Mutating an antibody against a DUF4911 protein

The target is a DUF4911 domain-containing protein from Desulfobulbales.

Target sequence: MSVSQFNMTTTIGNFKTLYLRIGPEKYHFLKFILEGYDNLAVLSSIESKKGLVVLRYAGESEKDIFSLLSSIAGSLLTLNRL

Starting antibody Fv: VH: QVQLQESGPGLVAPSQSLSITCTVSGFSLTSNEVNWVRQPPGKGLEWLGMILVGGTAKYNSALKSRLSISKDNSKSQVFLKMNSLHTDDTARYYCARDHKLRLDYWGQGTTVTVSS VL: DIVLTQSPASLSASVGETVTITCRASGNIYNVLAWYQQKQGKSPQLLVYYASSLADGVPSRFSGSGSGTQYSLKINSLQPDDFGSYYCQHGLPPSTFGGGTKLEIK

Predicted complex (target, then binder):
Amino acid sequence: MSVSQFNMTTTIGNFKTLYLRIGPEKYHFLKFILEGYDNLAVLSSIESKKGLVVLRYAGESEKDIFSLLSSIAGSLLTLNRL
Amino acid sequence: QVQLQESGPGLVAPSQSLSITCTVSGFSLTSNEVNWVRQPPGKGLEWLGMILVGGTAKYNSALKSRLSISKDNSKSQVFLKMNSLHTDDTARYYCARDHKLRLDYWGQGTTVTVSS
Amino acid sequence: DIVLTQSPASLSASVGETVTITCRASGNIYNVLAWYQQKQGKSPQLLVYYASSLADGVPSRFSGSGSGTQYSLKINSLQPDDFGSYYCQHGLPPSTFGGGTKLEIK
């Protein structure tokens, strides 16, 4: 499964920022997942109704973040309507 | 074909350390996490820990002080070390591939007996 | 840490019967729950993931359901090959397993 609908990474010091579009109702699911991984990234919402969110994480965690996101990418999207 | 195989010491004395190696094939340790699970004779499954693709390990909260998980990506090997063994640590030890939050392939397990 | 309480601990049933095994989580786990089958002397095998998705190659007589803190595994039309133990698992670290259910064929 390919990673995300919208990805944009920036670097500030040792930290990176990743922008994502997810199903608007999936915010709490993603937060729950990240908390299970000892807050591997800090999640915040930019535009809650549009599902635009941002992850901030330490640069050394990037492989783990991308692996996790790839694993749950299908679960982050809204179920298709008919 | 995905395979995992555990190799361990068999018999270990109390208070000593246990080292088990999981050798994997059919997938890369840079693409998938690996979990360690044990099962005492006649009892259920107990999660010990896991190693993430970037090399960070997570541990069972009750056992964390005695566990160390590491890996060598180039050798396709994951390592479990447990210190200060007790007879209660007698179990079959498994490694399993973590794929999208589920353990889809398991090794056959290796039995470790802790006895004087 | 999430605690999974599995019931019953053991169960006897006849071939052709339908059985249900339950797994209760100590808190909401958002369907991050898998079921495994372990036959006598063998390694565990994945049956169900994300509470209700059937793993590849698993017969359709197996099904998972539930949400929040309550989850179930149902086996329709029990076959002799279904004899063994069943475990639920919450896969987020620190991961936990239920205590298991031993299914014996009458």

All structures and outcomes here are computed predictions about the interface, not measurements.

The first variant is H:Gly54Trp (H: and L: mark the antibody's heavy and light chains, each numbered sequentially; target residues have no prefix). It is predicted to bind far worse than the start. H:Gly54 sits in CDR-H2, where its backbone hydrogen-bonds to Asp64. With tryptophan there, the antibody cannot be placed reliably on the target. Such a bulky ring probably does not fit where the loop runs close to the target's helix. The starting design remains the running best.

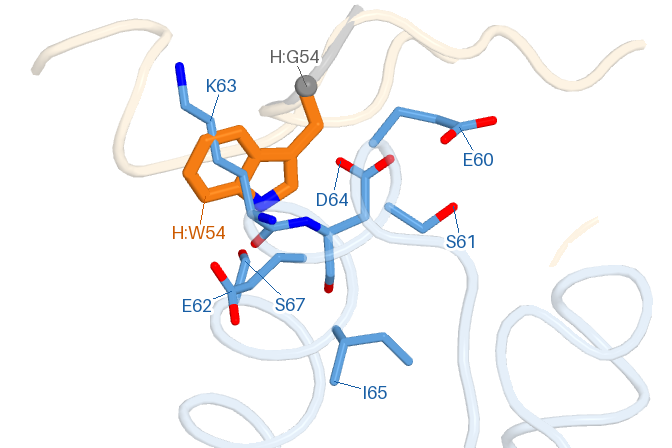
H:Gly54Trp laid onto the earlier pose near Glu60, Lys63, Asp64 and Ser67, with the old residue in gray, the new one in orange and the target's residues in blue. Throughout, dashed lines are the polar contacts of just the one model drawn; the discussion ignores those that don't recur across predictions.

Next, H:Gly54Gln/L:Tyr50Met leaves predicted affinity about the same. The glutamine keeps the backbone bond to Asp64, adds a hydrogen bond to the backbone of Glu60, and rests against Lys63 and Asp64. In CDR-L2, L:Tyr50 only grazes Ser71, Ile72 and Ser75, whereas methionine reaches Phe29. The new contacts bring no net benefit, though one mutation could be masking the other. Neither is kept.

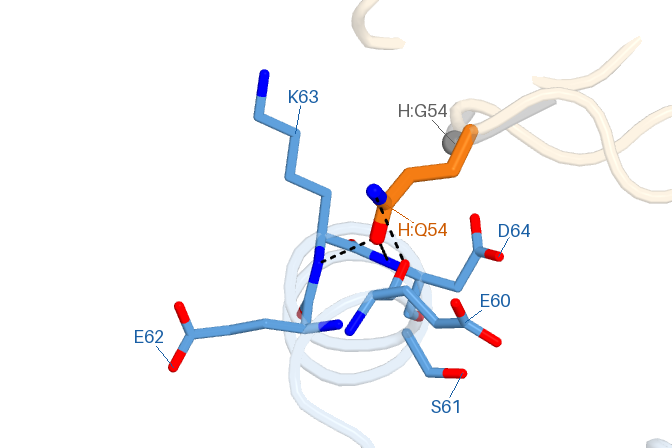
H:Gly54Gln beside the target stretch from Glu60 to Asp64.

With H:Ser31Gly/H:Leu52Val, the modelled interface deteriorates sharply. H:Ser31 in CDR-H1 hardly meets Ser67, but H:Leu52 in CDR-H2 lies against both Tyr37 and Asp64. The variant has no dependable pose to inspect. Valine may be too short to span those two residues, or glycine may loosen CDR-H1. Both mutations are dropped.

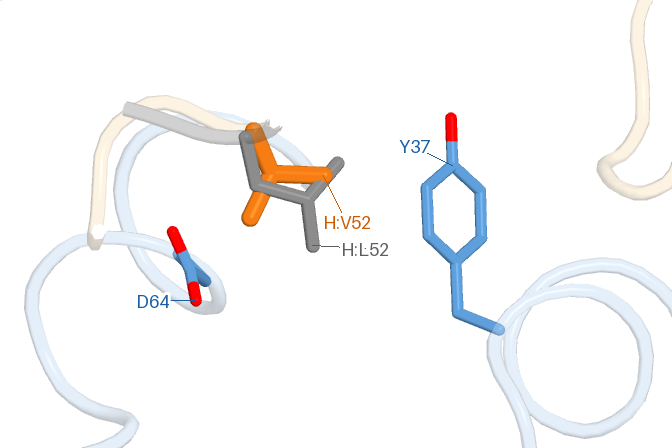
H:Leu52Val laid onto the earlier pose, with Tyr37 and Asp64.

L:Ile29Val, in CDR-L1, is predicted to bind about as well as the running best. Removing a methyl group reduces packing against Phe32 to a light touch. Elsewhere, H:Lys58 gains contact with Tyr37, while H:Leu101 leaves Tyr37 and L:Pro93 leaves Gly36. The interface seems to absorb this small trim, and isoleucine stays.

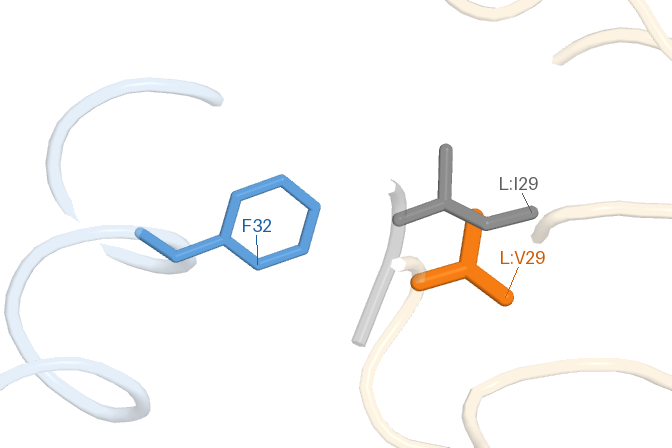
L:Ile29Val next to Phe32.

For H:Lys100Ser/L:Tyr30Ile, predicted affinity decreases. In the running best, H:Lys100 in CDR-H3 leans on Ser71 and L:Tyr30 in CDR-L1 meets Phe32. Shortening the first and taking the aromatic ring from the second could weaken either contact, but the variant's placement is too uncertain to say which. The pair is discarded.

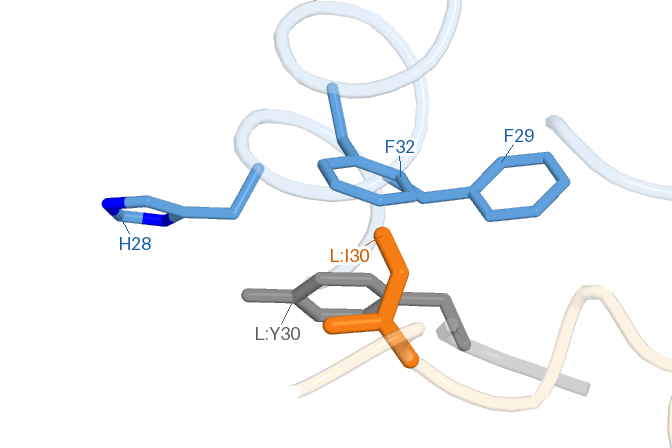
L:Tyr30Ile with His28, Phe29 and Phe32.

The variant H:Leu101Asp/L:Tyr30Val is predicted to bind much worse. H:Leu101 in CDR-H3 normally nestles against Tyr37 and Ile72, and no convincing pose emerges after the change. Burying a carboxylate on such a nonpolar surface is usually costly because it must shed its water. That is a likely cause, although replacing the L:Tyr30 ring beside Phe32 may also contribute. The start is still the running best.

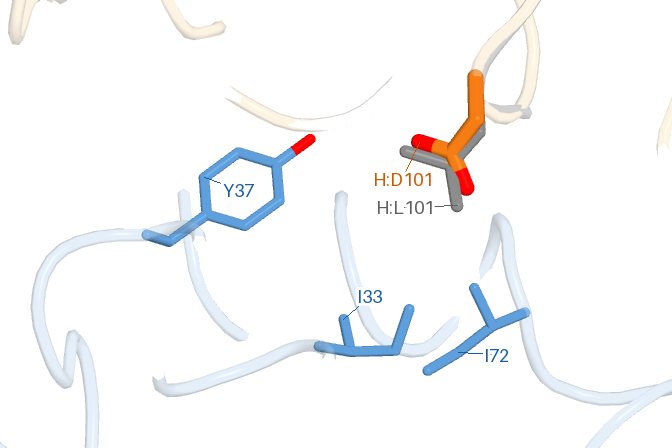
H:Leu101Asp laid onto the earlier pose among Ile33, Tyr37 and Ile72.

H:Val53Leu/H:Thr56Ser makes two conservative changes in CDR-H2, and the modelled interface improves. Where valine rests against Lys63 and Ser67, leucine forms a backbone hydrogen bond to Asp64. H:Ser56, like the threonine before it, only brushes Asp64. The whole antibody also shifts: H:Lys58 now lies against Tyr37 and bonds to its backbone, H:Leu101 trades Tyr37 for Ser71, and L:Tyr30 and L:His90 come away from Phe32. The benefit may lie in this reseating and its new hydrogen bonds, with neither mutation separately credited. The variant becomes the running best.

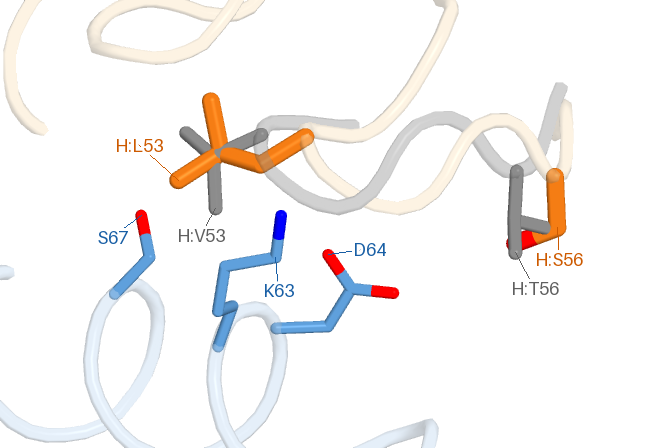
H:Val53Leu and H:Thr56Ser with Lys63, Asp64 and Ser67.

On that background, H:Glu33Val decreases predicted affinity. The CDR-H1 glutamate hydrogen-bonds to Ser67, while valine has no polar group to offer and merely skims Asp64. The pose moves again, returning L:Tyr30 and L:His90 to Phe32 but breaking the contacts of H:Leu101 with Ser71 and of L:Tyr30 with Lys26 and Ser75. The recovered packing apparently cannot make up for the losses, so glutamate stays.

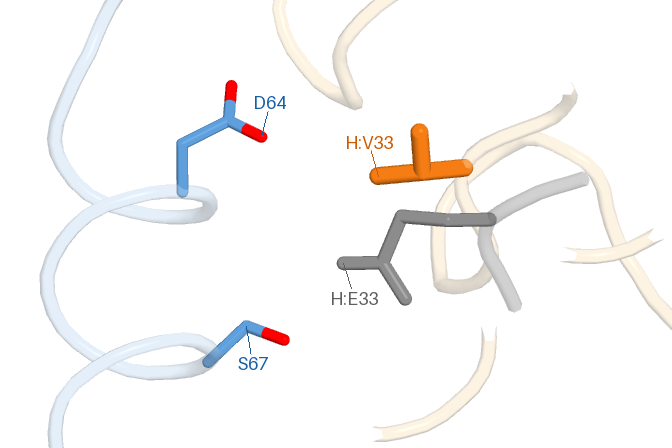
H:Glu33Val near Asp64 and Ser67.

Two tyrosines come in with H:Glu33Tyr/H:Leu53Tyr, and the modelled interface deteriorates greatly. H:Tyr33 hydrogen-bonds to Asp64 instead of Ser67. H:Tyr53 keeps the backbone bond to Asp64 and presses against Lys63 and Asp64, and the H:Thr30 backbone gains a bond to Lys63. Meanwhile H:Leu52 loses Asp64, and L:Tyr30 loses Lys26 and Ser75. These exchanges do not readily explain so large a drop, though the Ser67 bond is missing again. Neither tyrosine is kept.

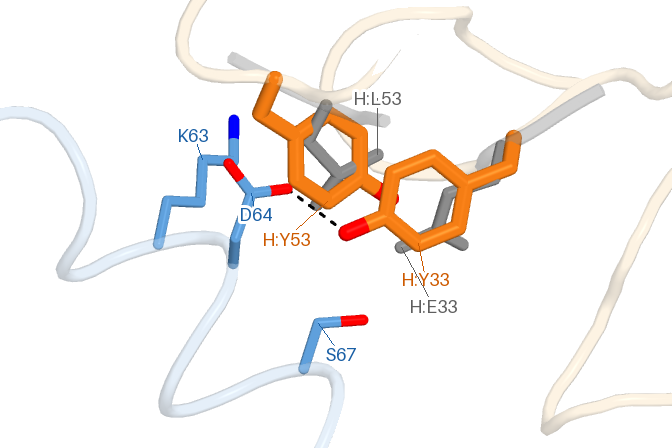
H:Glu33Tyr and H:Leu53Tyr with Lys63, Asp64 and Ser67.

H:Lys100Arg/L:Val32Asp brings a large decrease in predicted affinity. The lysine contacts Ser71, and L:Val32 in CDR-L1 sits just within reach of Phe29 and Ser75. The variant yields no trustworthy pose. Arginine preserves the charge with a broader tip, while aspartate introduces a charge near an aromatic ring. Either could be unwelcome, and both are set aside.

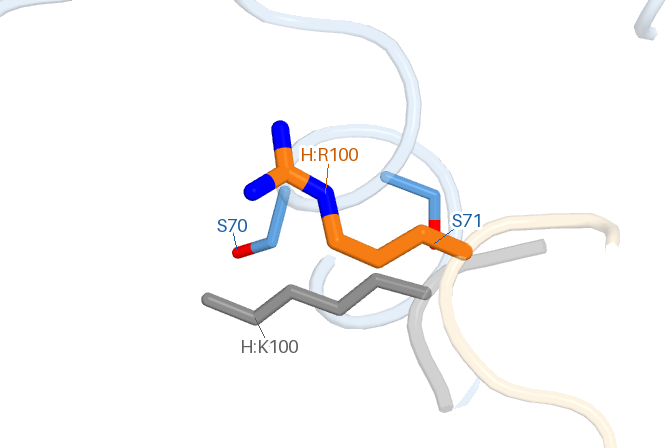
H:Lys100Arg beside Ser70 and Ser71.

The single mutation H:Leu52Ile is predicted to bind far worse. Leucine's packing against Tyr37 and Asp64 gives way to a complex with no well-defined arrangement. Isoleucine is the same size and similarly hydrophobic, but it branches closer to the backbone, as does the valine tried here earlier. This suggests that the position depends on side-chain shape. Leucine is retained.

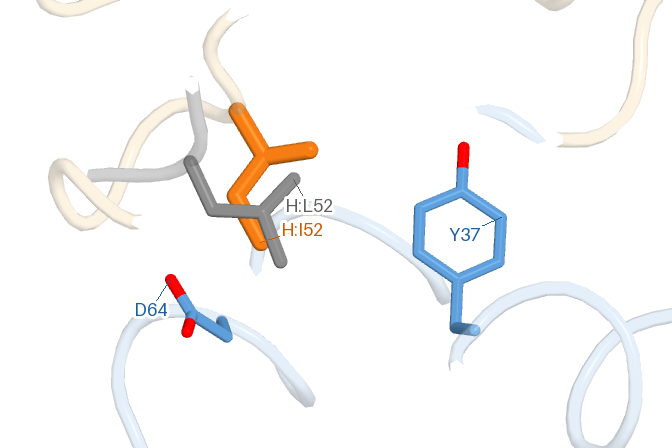
H:Leu52Ile with Tyr37 and Asp64.

With H:Lys58Asn in CDR-H2, the modelled interface deteriorates. Lysine forms a salt bridge with Asp38, hydrogen-bonds to the Tyr37 backbone and lies along both residues. Asparagine still meets Tyr37 and bonds to the Asp38 backbone, but it has no charge. H:Lys64 picks up a salt bridge to Asp38, yet H:Glu33 ends up near the like-charged Asp64, and L:Tyr30 loses Lys26 and Ser75. The long, positive H:Lys58 seems hard to compensate for, and it stays.

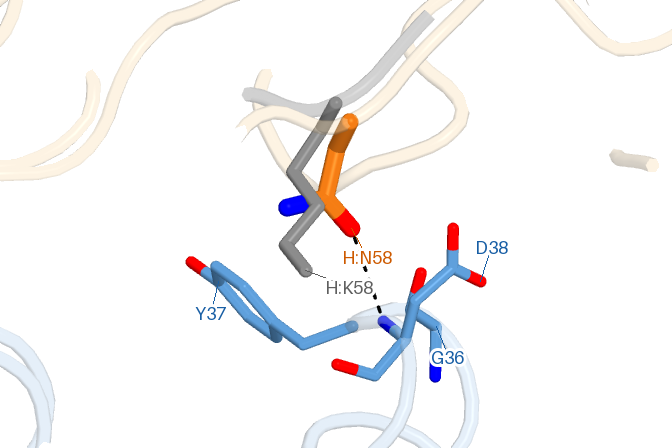
H:Lys58Asn alongside Gly36, Tyr37 and Asp38.

Next comes H:Gly54Ser, for which predicted affinity increases. Serine preserves glycine's backbone hydrogen bond to Asp64 and adds one from its hydroxyl to the same residue. Given the earlier results with tryptophan and glutamine, a small donor appears best suited to a carboxylate this close to the loop. The mutation joins the running best.

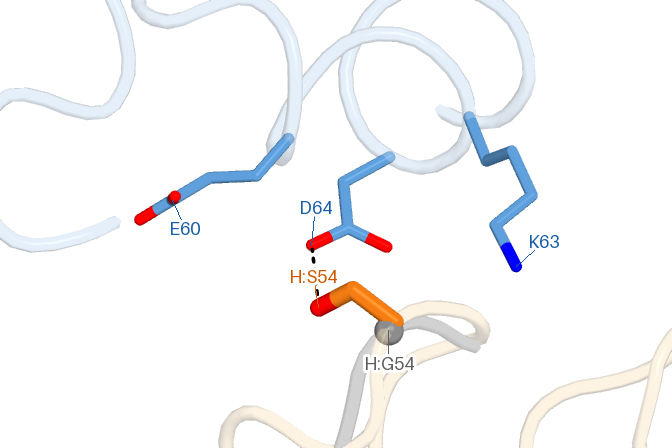
H:Gly54Ser with Glu60, Lys63 and Asp64.

H:Asp98Gln/L:Leu92Val changes CDR-H3 and CDR-L3 together and is predicted to bind better. The aspartate has no consistent target contact, whereas glutamine, longer and neutral, hydrogen-bonds to Tyr37. L:Val92 keeps leucine's contacts with Ile33 and Tyr37 and adds Gly36. The pose shifts, bringing H:Leu101 from Ser71 back to Tyr37 and setting L:Ile29 and L:His90 against Phe32. The smaller valine may let the light chain settle closer, but its share cannot be separated from glutamine's. Both are carried into the running best.

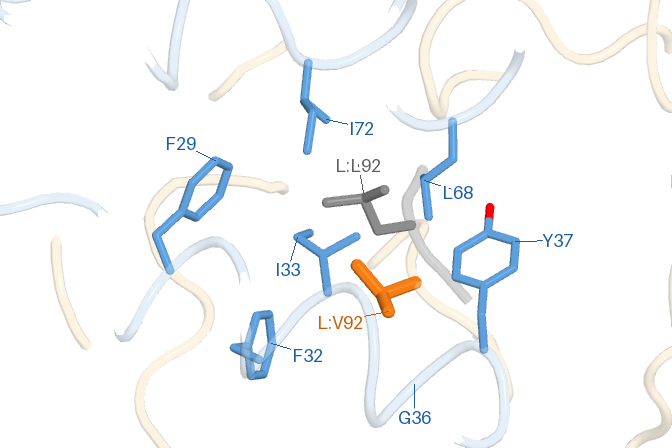
L:Leu92Val among target residues including Phe32, Ile33, Gly36 and Tyr37.

After L:Val92Gly, predicted affinity is essentially unchanged. Glycine gives up the packing against Ile33 and Gly36 and only grazes Tyr37. H:Gln98 and H:Leu101 also lose their contacts with Tyr37, while L:Val32 gains Phe29. The contacts do not explain why these losses cost so little, which cautions against treating the glutamine's hydrogen bond as essential. The running best keeps valine.

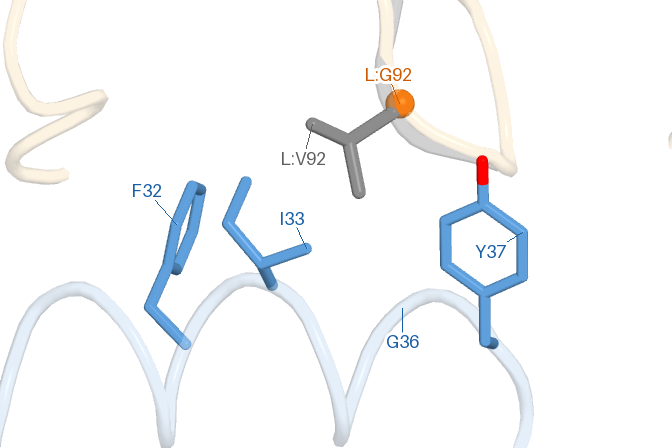
L:Val92Gly with Phe32, Ile33, Gly36 and Tyr37.

With H:Glu33Asn/H:Leu53Asn, predicted affinity decreases steeply. In the running best, H:Glu33 bonds to Ser67, and H:Leu53 by now rests against Lys63 and Ser67 as well as making its backbone bond to Asp64. The variant cannot be positioned with any certainty. Asparagine may be too short to replace the glutamate and too polar to replace the leucine. Neither mutation is adopted.

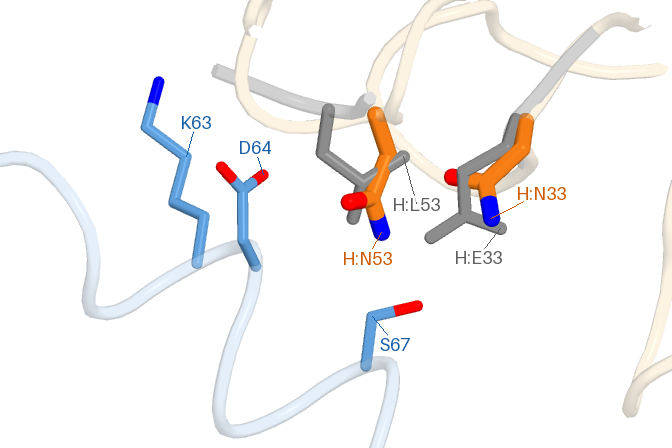
H:Glu33Asn and H:Leu53Asn laid onto the earlier pose, with Lys63, Asp64 and Ser67.

The best design overall carries H:Val53Leu/H:Gly54Ser/H:Thr56Ser/H:Asp98Gln/L:Leu92Val. It is predicted to bind far better than the start, and its interface is modelled with confidence.

Final sequence: VH: QVQLQESGPGLVAPSQSLSITCTVSGFSLTSNEVNWVRQPPGKGLEWLGMILLSGSAKYNSALKSRLSISKDNSKSQVFLKMNSLHTDDTARYYCARQHKLRLDYWGQGTTVTVSS VL: DIVLTQSPASLSASVGETVTITCRASGNIYNVLAWYQQKQGKSPQLLVYYASSLADGVPSRFSGSGSGTQYSLKINSLQPDDFGSYYCQHGVPPSTFGGGTKLEIK

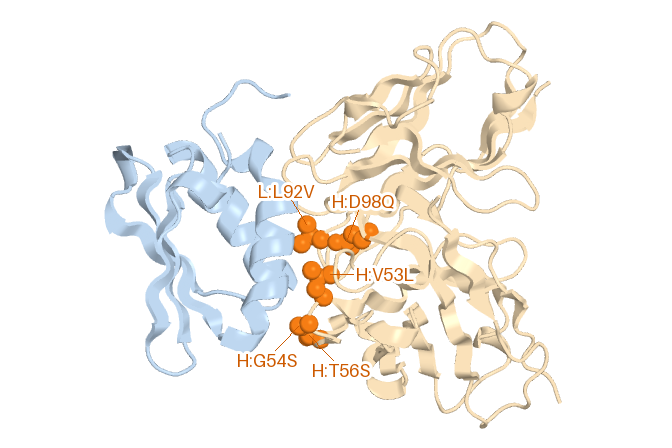
The whole final complex, with the target in pale blue, the antibody in pale orange and the side chains that differ from the start as orange spheres.

Against this target, the predictions favor a precise fit along the polar helix face bearing Lys63, Asp64 and Ser67. That means a hydrogen-bond acceptor that reaches Ser67 (H:Glu33), aliphatic packing along the helix (H:Leu53), and a small donor (H:Ser54) that joins the CDR-H2 backbone in holding Asp64. They favor leucine's particular shape at H:Leu52, between Asp64 and Tyr37, and a long, positive side chain at H:Lys58 for Asp38.

On the more hydrophobic surface of Phe29, Phe32, Ile33, Tyr37 and Ile72, the models favor largely nonpolar or aromatic cover from H:Leu101, L:Ile29, L:Tyr30, L:His90, L:Val92 and L:Pro93. Around it, H:Gln98 bonds to Tyr37, while H:Lys100 and L:Tyr50 meet Ser71. Of these positions, only L:Ile29 and L:Val92 are tested alone, and both tolerate a smaller residue.

The predictions argue against a bulky ring in place of H:Ser54, a beta-branched residue in place of H:Leu52, and giving up either the H:Glu33 hydrogen bond or the H:Lys58 salt bridge. They also discourage aspartate beside the hydrophobic surface, although that evidence comes only from paired mutations.